The target was a DUF6301 family protein from Micropruina sp., possibly a single domain of it.

Target sequence: MTWKAMSAQRAADIVDFWLAAGWPQTPAQVQQLGEGIGWTPDDDEMMENGADGLSEPAVAIVSMPTGETASLNFWVTDIVRDLGDEGEEFLDDQYALVVREGVRRWGEAVLSDSGGRSAQWDHADGARTVVARGKRSVTVDFTTPQYAQVLRELGE

Starting 66-residue minibinder: MSRLEKELEELQKEQKEEFEEQKKIFEKKIEKLKKYGGDDDSSDPFIRRMRKAFEVLERWYELQLQ

This is the structural model for those sequences.
């Protein structure tokens, strides 16, 4: 096996770091804060996660039109390009490990099978975390309280 | 009232221009991610969720400007 993944504990620690950060934050503030978890600022409101050995180190911010951070997205695993039984097993295992850790820390998730598997937590402060098992990767989306409120207002 | 209407129109124009700049930055993010992965972005939940977020926020922002 040649694919890498961050540990489930590391993935959950990153989410807990952002839960504790205080919101709203601007993308520039997020880039600065992310240095505390081994992320470095990059151009275009991106960051680089050099700390976990992933072949795809990019971390992306989505901004609110009003200037605050809406969401952060990062990979848990490498992108698995040559899918076969081993690749599917790797992704299934990494997804299951992260979701199990999330349940231990944050309680029951809302599970979805639409377009791939995902697990969602709505946190007490209004933020949201989604762990998604895509076709070729496992990813985390951290949604700020500000964007989560927009989703609620629009029935999304 | 006419002066206030002009000030509002100028503010709305500035907000629209800022959002168009954000859209350009967003498309650069997507292109970087696609070049890194080299694959179709429709199956990648990272990119799919970013696109969904931008679409939702664009729709929300247009509603705020009405």
């Amino acid at each position: 096996m040649t694919w890498k993944a961050m540990s489930a504990q590391r993935a959950a620690d990153i989410v807990d770091f952002w839960l504790a950060a205080g919101w709203p934050q601007t993308p520039a503030q997020v880039q600065q804060l992310g240095e505390g978890i081994g992320w470095t600022p990059d151009d275009d409101e991106m960051m680089e996660n050099g700390a976990d050995g992933l072949s795809e180190p990019a971390v992306a911010i989505v901004s609110m039109p009003t200037g605050e951070t809406a969401s952060l997205n990062f990979w848990v695993t490498d992108i698995v390009r040559d899918l076969g039984d081993e690749g599917e097993e790797f992704l299934d295992d990494q997804y299951a490990l992260v979701v199990r850790e999330g349940v231990r820390r944050w309680g029951e998730a809302v599970l979805s099978d639409s377009g791939g598997r995902s697990a969602q937590w709505d946190h007490a402060d209004g933020a949201r975390t989604v762990v998604a098992r895509g076709k070729r990767s496992v990813t985390v989306d951290f949604t700020t309280p500000q964007y989560a409120q927009v989703l609620r207002e629009l029935g999304e | 009232m006419s002066r206030l209407e002009k000030e509002l129109e100028e503010l709305q124009k500035e907000q629209k221009e800022e959002f168009e700049e954000q859209k350009k930055i967003f498309e650069k993010k997507i292109e970087k991610l696609k070049k890194y992965g080299g694959d179709d972005d429709s199956s990648d939940p990272f990119i799919r969720r970013m696109r969904k977020a931008f679409e939702v926020l664009e729709r929300w922002y247009e509603l705020q400007l009405q």

All structures and outcomes described here were computed, with no affinity measurement behind them.

Step 1 made the substitution Lys29→Gln in the binder's first helix. The lysine had lain against target Glu45 and Met46, with a salt bridge to Glu45 and a hydrogen bond to the Ile61 backbone. The modelled interface improved, and this design became the template. Gln29 kept the Met46 contact and hydrogen-bonded to the backbone of target Asp44, Glu45 and Ile61. An amide can both donate and accept hydrogen bonds, which probably suited this exposed backbone better than a charge did.

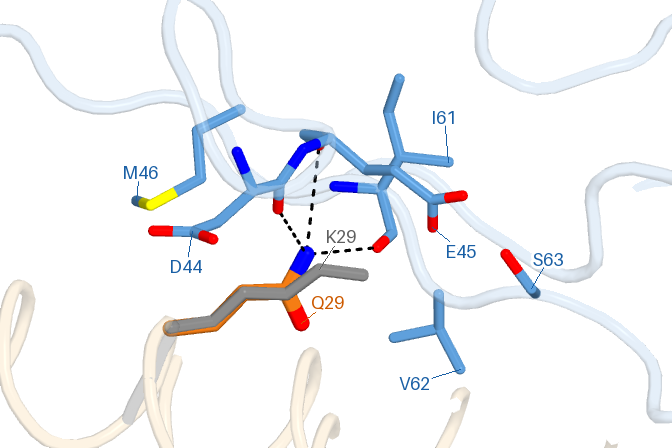
Lys29→Gln near target Asp44, Glu45, Met46 and Ile61, with the old side chain in gray, the new one in orange and target residues in blue. Here and below, any dashes link polar atoms that lie close in one sampled model; the text counts only contacts that most of the models share.

Step 2 combined Met50→Val + Ala53→Lys + Leu57→Ile in the second helix. Met50 had touched target Ala60 and Val62, Ala53 had touched Tyr147, and Leu57 had met Met64, Pro65 and Tyr147. The predicted effect was strongly negative. Val50 traded its hydrophobic partners for target Asn73, while Ile57 kept the leucine's contacts. Lys53 reached target Asn73 and formed a salt bridge with Asp141, but burying a long, charged side chain in alanine's place may have cost more than it gained.

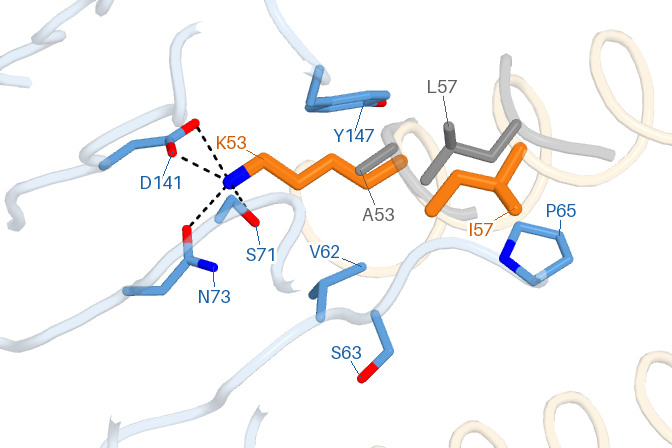
Leu57→Ile and Ala53→Lys beside target Val62, Pro65, Asn73, Asp141 and Tyr147.

Step 3 introduced Gln29→Ile + Ala53→Ile + Trp60→Ile. In the template, Gln29 bonded to the target backbone, Ala53 faced target Tyr147, and Trp60 covered Met64, Pro65 and Val150. The variant ranked far lower. It could not be placed reliably on the target, so no new contacts could be read. Losing the amide, crowding position 53 and removing the large ring were all plausible causes.

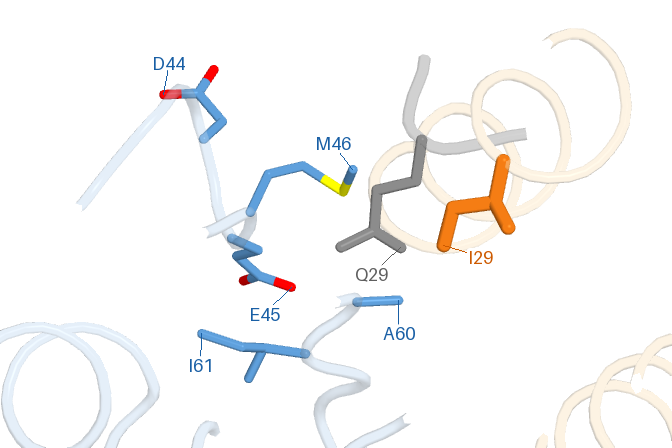
Gln29→Ile with target Asp44, Glu45, Met46 and Ile61.

Step 4 tested Lys28→Gln + Val56→Ala + Leu63→Val. Lys28 had rested on target Asp44, Val56 had contacted Tyr147, Leu151 and Glu156, and Leu63 had grazed Leu154. The calculation strongly disfavored the set. Gln28 stayed on target Asp44, but Ala56 only brushed the target's last helix, Val63 lost touch with it, and binder Lys52 lost its salt bridge to target Glu156. Thinner hydrophobic packing was a likely cause, despite new contacts from binder Trp60 to target Glu153 and Leu154.

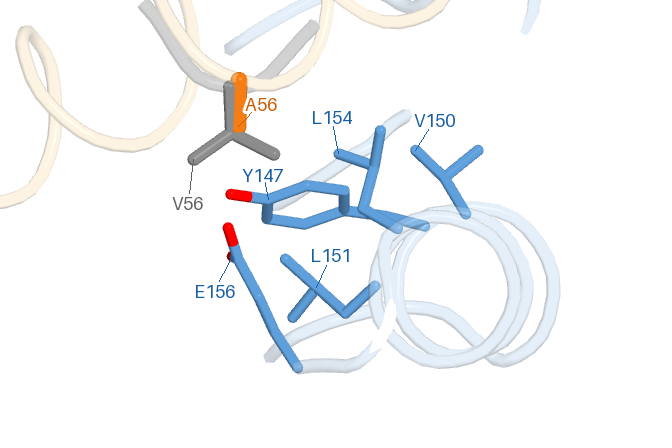
Val56→Ala opposite target Tyr147, Leu151, Leu154 and Glu156.

Step 5 joined Glu18→Arg + Lys32→Arg + Gly37→Val. Glu18 had no lasting partner, Lys32 paired with target Asp44 and touched Met46, and Gly37 lay at the fringe of Ile79 and Arg81. The combination was expected to enhance affinity and was adopted as the template. Arg32 bridged target Asp42 and Asp44 and bonded to the Asp43 backbone, Val37 settled against Trp75, and Arg18 just reached Gly67. A broad guanidinium group in an acidic patch and added nonpolar contact could each have helped.

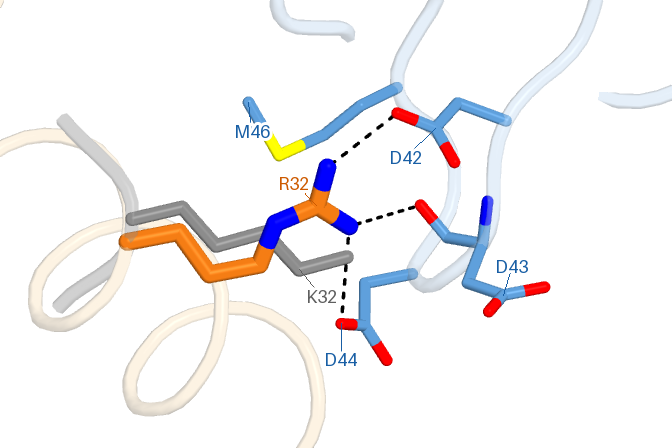
Lys32→Arg among target Asp42, Asp43, Asp44 and Met46.

Step 6 comprised Val37→Met + Phe46→Asp + Arg49→Tyr. Val37 had touched target Trp75, Phe46 had spanned Val59, Ala60, Asn73, Phe74 and Trp75, and Arg49 had lain on Val130 while pairing with Asp141. The modelled interface deteriorated sharply. Asp46 instead hydrogen-bonded to target Lys135, Arg136 and Ser137, Met37 left Trp75, and Tyr49 touched Asp141 without a salt bridge. A carboxylate was probably a poor match for the largely nonpolar patch that phenylalanine had covered.

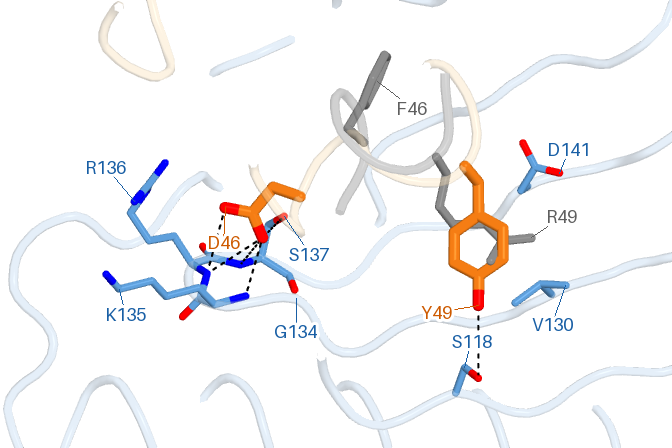
Phe46→Asp and Arg49→Tyr near target Val130, Lys135, Arg136, Ser137 and Asp141, with the old binder laid onto the new pose.

Step 7 made Ser2→Asn at the binder's N-terminus, where the serine had no persistent target contact. The ranking was essentially unchanged, and the template was kept. Asn2 likewise stayed clear of the target.

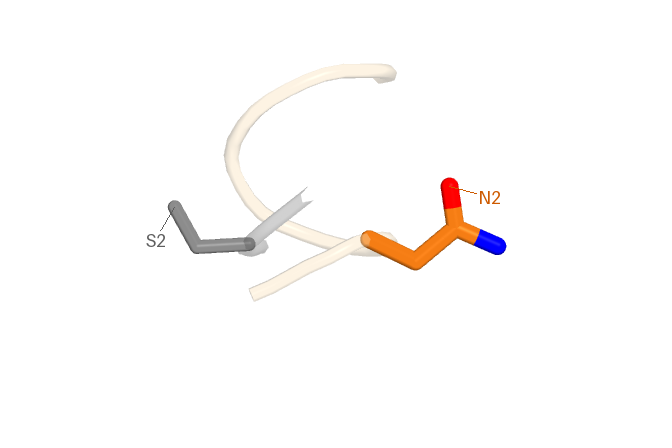
Ser2→Asn, with no target residue near enough to draw.

Step 8 brought together Lys28→Pro + Phe46→Met + Leu57→Glu. The original residues had contacted, respectively, target Asp44, the patch around Trp75, and Met64, Pro65 and Tyr147. A large reduction in affinity was predicted. Pro28 still touched target Asp44, Met46 of the binder reached only Asn73, Phe74 and Trp75, and Glu57 lost Met64. Proline may have strained the first helix, and glutamate put a charge on a hydrophobic surface.

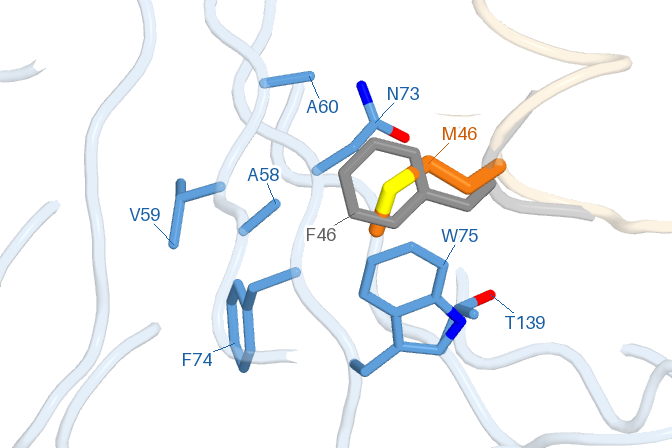
Phe46→Met facing target Val59, Ala60, Asn73, Phe74 and Trp75.

Step 9 examined Asp39→Glu in the loop between the binder's helices, where the aspartate had not engaged the target. The predicted effect was neutral, and the substitution was not retained. Glu39 preserved the charge and found no steady partner either.

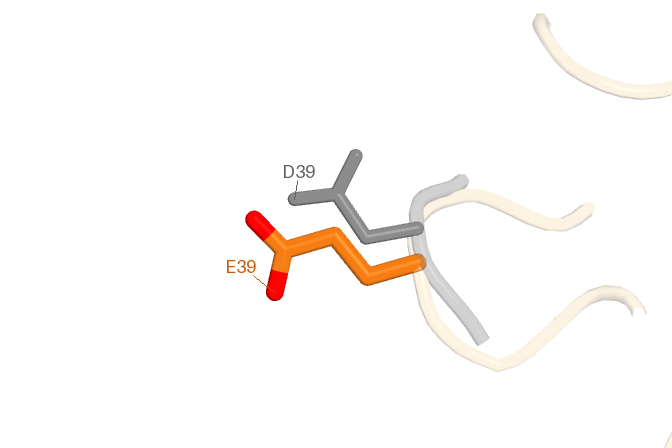
Asp39→Glu, with no target residue within drawing range.

Step 10 tried Gln22→Val. The glutamine had lain along target Ser63 and Pro65 and bonded to the Met64 backbone. The variant ranked about level with the template, which remained in place. Val22 touched only target Ser63, suggesting that the lost hydrogen bond had contributed little.

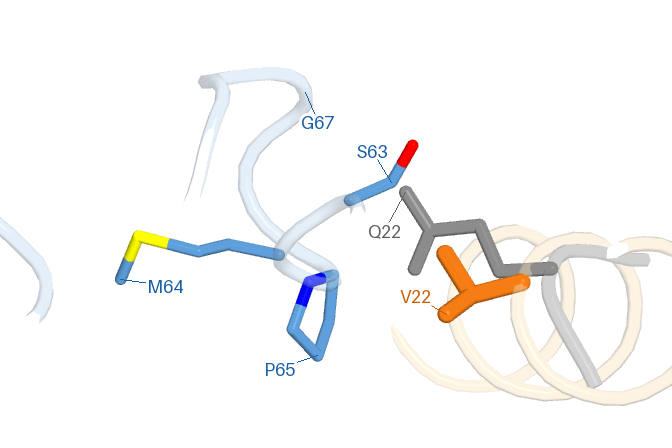
Gln22→Val next to target Ser63, Met64 and Pro65.

Step 11 applied Leu33→Met + Asp44→Ser + Lys52→Arg. Leu33 had contacted target Met46 and Trp75, the binder's loop residue Asp44 had hydrogen-bonded to target Ser137, and Lys52 had paired with Glu156. This design was heavily disfavored by the calculation. Met33 kept its partners and added target Ala58, and Arg52 kept the salt bridge, but Ser44 no longer held the target. That lost bond may have mattered, although a poorer fit of the flexible methionine could not be excluded.

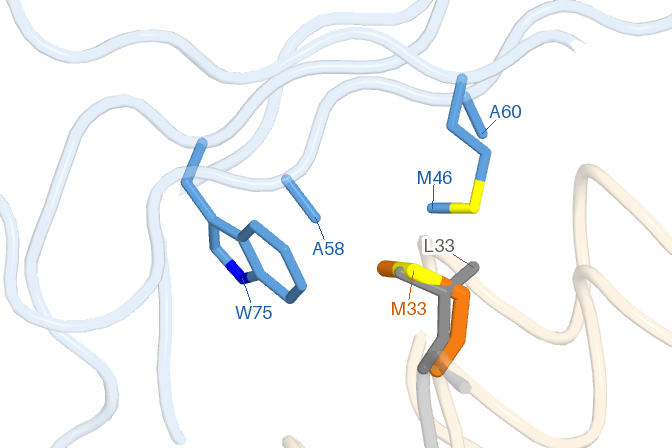
Leu33→Met amid target Met46, Ala58, Ala60 and Trp75.

Step 12 combined Phe19→Trp + Asp39→Glu + Phe46→Val. Phe19 had touched target Pro65, Asp39 had no partner, and Phe46 had covered the patch from Val59 and Ala60 to Trp75. The predicted effect was positive, and all three substitutions passed into the template. Trp19 extended to target Met64, Glu39 grazed Arg136, and Val46 sat against Asn73, Trp75 and Thr139. Binder Arg32 also exchanged target Asp44 for Glu48. Since Asp39→Glu alone had been neutral, the gain probably came from the larger ring at 19, the compact side chain at 46, or both.

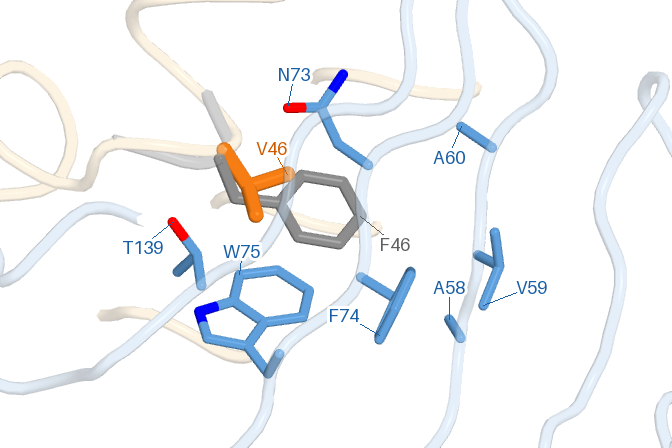
Phe46→Val with target Ala60, Asn73, Trp75 and Thr139.

Step 13 tested Val37→Asn + Arg48→Lys + Ala53→Arg. Val37 had touched target Trp75 and bonded through its backbone to Arg81, Arg48 had bonded to the Gly115 backbone, and Ala53 had faced Tyr147. The design ranked much lower. Asn37 retained only a faint contact with target Ile79, and Lys48 disengaged. Arg53 formed a salt bridge with target Asp141, but, as with lysine earlier, this did not rescue the design, perhaps because the site favored a small residue.

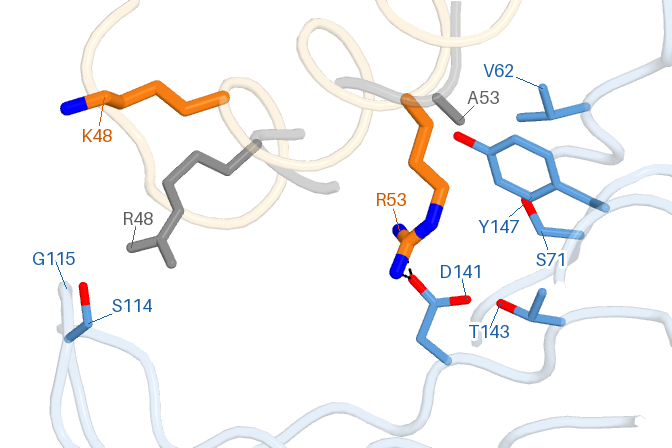
Ala53→Arg and Arg48→Lys near target Gly115, Asp141 and Tyr147.

Step 14 introduced Tyr36→Ile + Arg49→Ser + Lys52→Arg. Tyr36 had contacted target Glu56, Trp75 and Ile79, Arg49 had engaged Val130 and Asp141, and Lys52 had paired with Glu156. Little change in affinity was expected, and the template stood. Ile36 kept target Glu56 and a backbone bond to Arg81, Ser49 hydrogen-bonded to Asp141, and Arg52 preserved the salt bridge. These positions appeared tolerant, which also made Lys52→Arg a less likely cause of the decline in step 11.

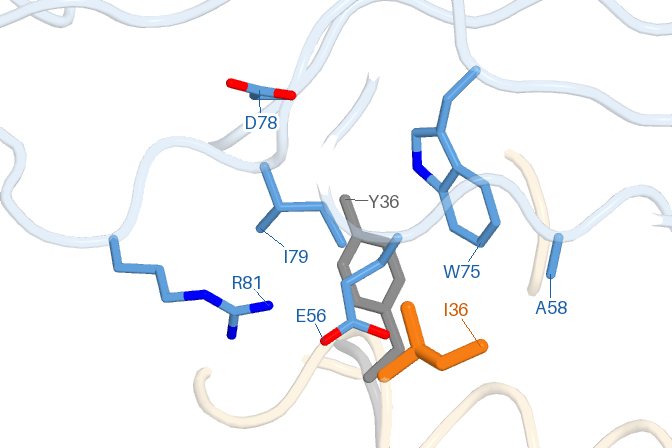
Tyr36→Ile beside target Glu56, Trp75, Ile79 and Arg81.

Step 15 made Arg32→Leu + Trp60→Phe + Tyr61→Trp. Arg32 had bridged target Asp42 and Glu48. Trp60 had covered target Met64, Pro65, Thr66, Val150 and Leu154 and bonded to Glu153, while Tyr61 had touched Pro65. The modelled interface deteriorated markedly. Leu32 merely skimmed target Met46, Phe60 held only Val150 and Leu154, and Trp61 stayed on Pro65. The loss of both the salt bridges and the indole's reach offered a likely explanation.

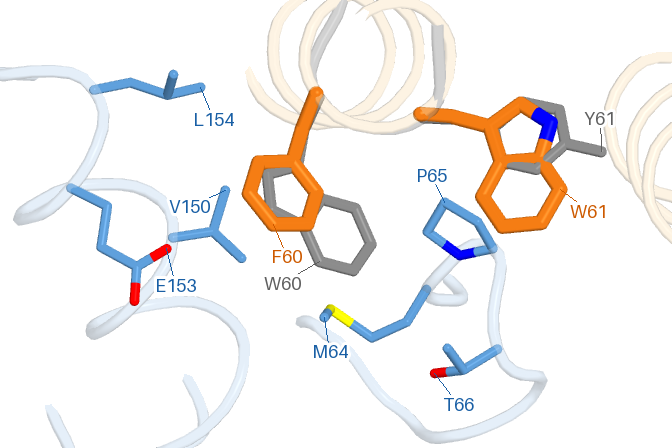
Trp60→Phe and Tyr61→Trp against target Met64, Pro65, Val150, Glu153 and Leu154.

Step 16 comprised Ala53→Arg + Leu57→Lys + Leu63→Ile. Ala53 and Leu57 had shared target Tyr147, with Leu57 also on Met64 and Pro65, and Leu63 had lightly touched Leu154. The predicted effect was severely negative. No dependable binding arrangement emerged, so contacts could not explain the result. Two long cationic side chains on the binder's hydrophobic face were a plausible cause.

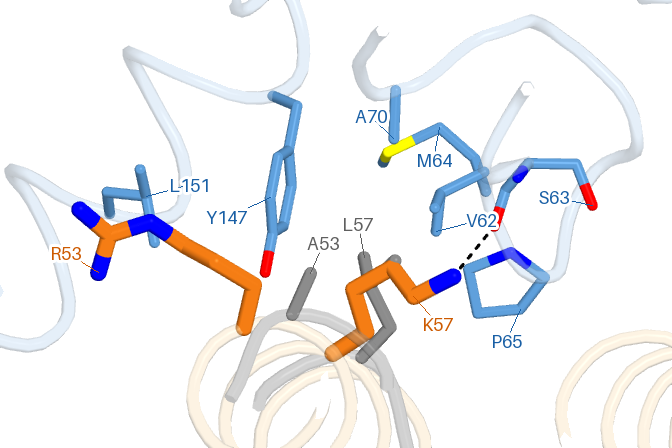
Leu57→Lys and Ala53→Arg with target Val62, Met64, Pro65 and Tyr147.

Step 17 joined Trp19→Ser + Val46→Leu + Trp60→Tyr. Both tryptophans had rested on target Met64 and Pro65, with Trp60 also reaching the last helix, and Val46 had met Asn73, Trp75 and Thr139. The set was expected to reduce affinity and was not kept. Leu46 added target Phe74, and Tyr60 retained Val150, Leu154 and the bond to Glu153. However, Tyr60 left the target's Met64–Thr66 loop and Ser19 scarcely reached it, which probably accounted for the decline.

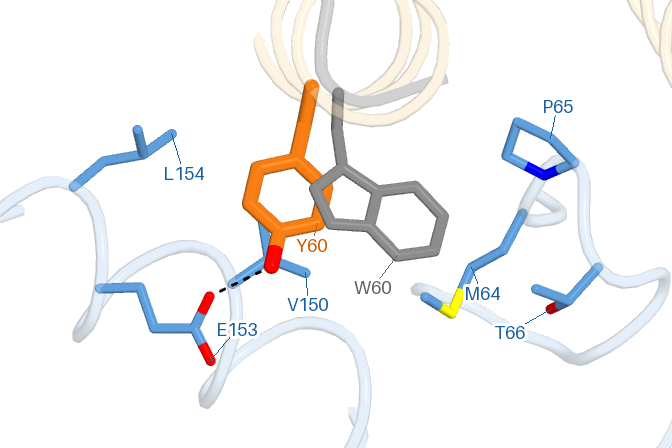
Trp60→Tyr between target Met64, Pro65 and Thr66 and target Val150, Glu153 and Leu154.

The best design was the template from step 12, which ranked far higher than the start and had a confidently predicted interface. It carried Glu18→Arg + Phe19→Trp + Lys29→Gln + Lys32→Arg + Gly37→Val + Asp39→Glu + Phe46→Val.

Final sequence: MSRLEKELEELQKEQKERWEEQKKIFEKQIERLKKYVGEDDSSDPVIRRMRKAFEVLERWYELQLQ

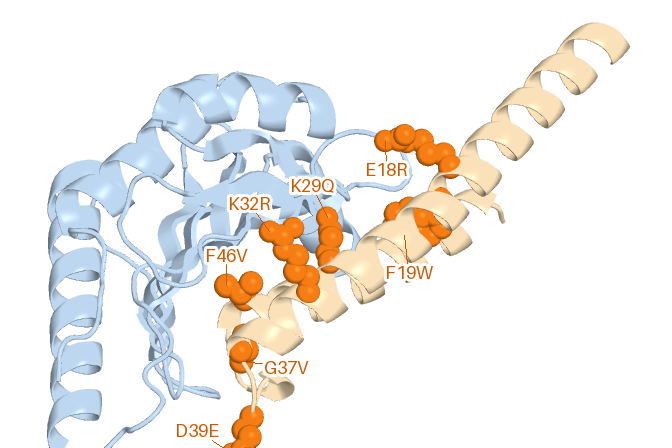
The final complex, with the target in pale blue, the binder in pale orange and side chains that differ from the start as orange spheres.

Overall, the predictions favored hydrophobic coverage of two target regions. Around target Met64, Pro65 and the helix bearing Tyr147, they favored tryptophans at binder positions 19 and 60, a small Ala53, and aliphatic Val56 and Leu57. Around target Trp75 and Ala60, they favored nonpolar Leu33, Val37, Val46 and Met50. The preferred polar contacts were an amide at 29 for the target backbone, arginine at 32 for the acidic patch around target Asp42, and binder Asp44 for target Ser137. Binder positions 2, 22, 36, 39, 49 and 52 tolerated the changes made in the neutral steps.

Designs ranked lower when they enlarged position 53, put a charge at 46 or 57, shrank 56 or 60, removed the charge at 32, or placed proline in the first helix. Only the benefit of Gln29 was shown in isolation; the other preferences were inferred from contacts and grouped substitutions.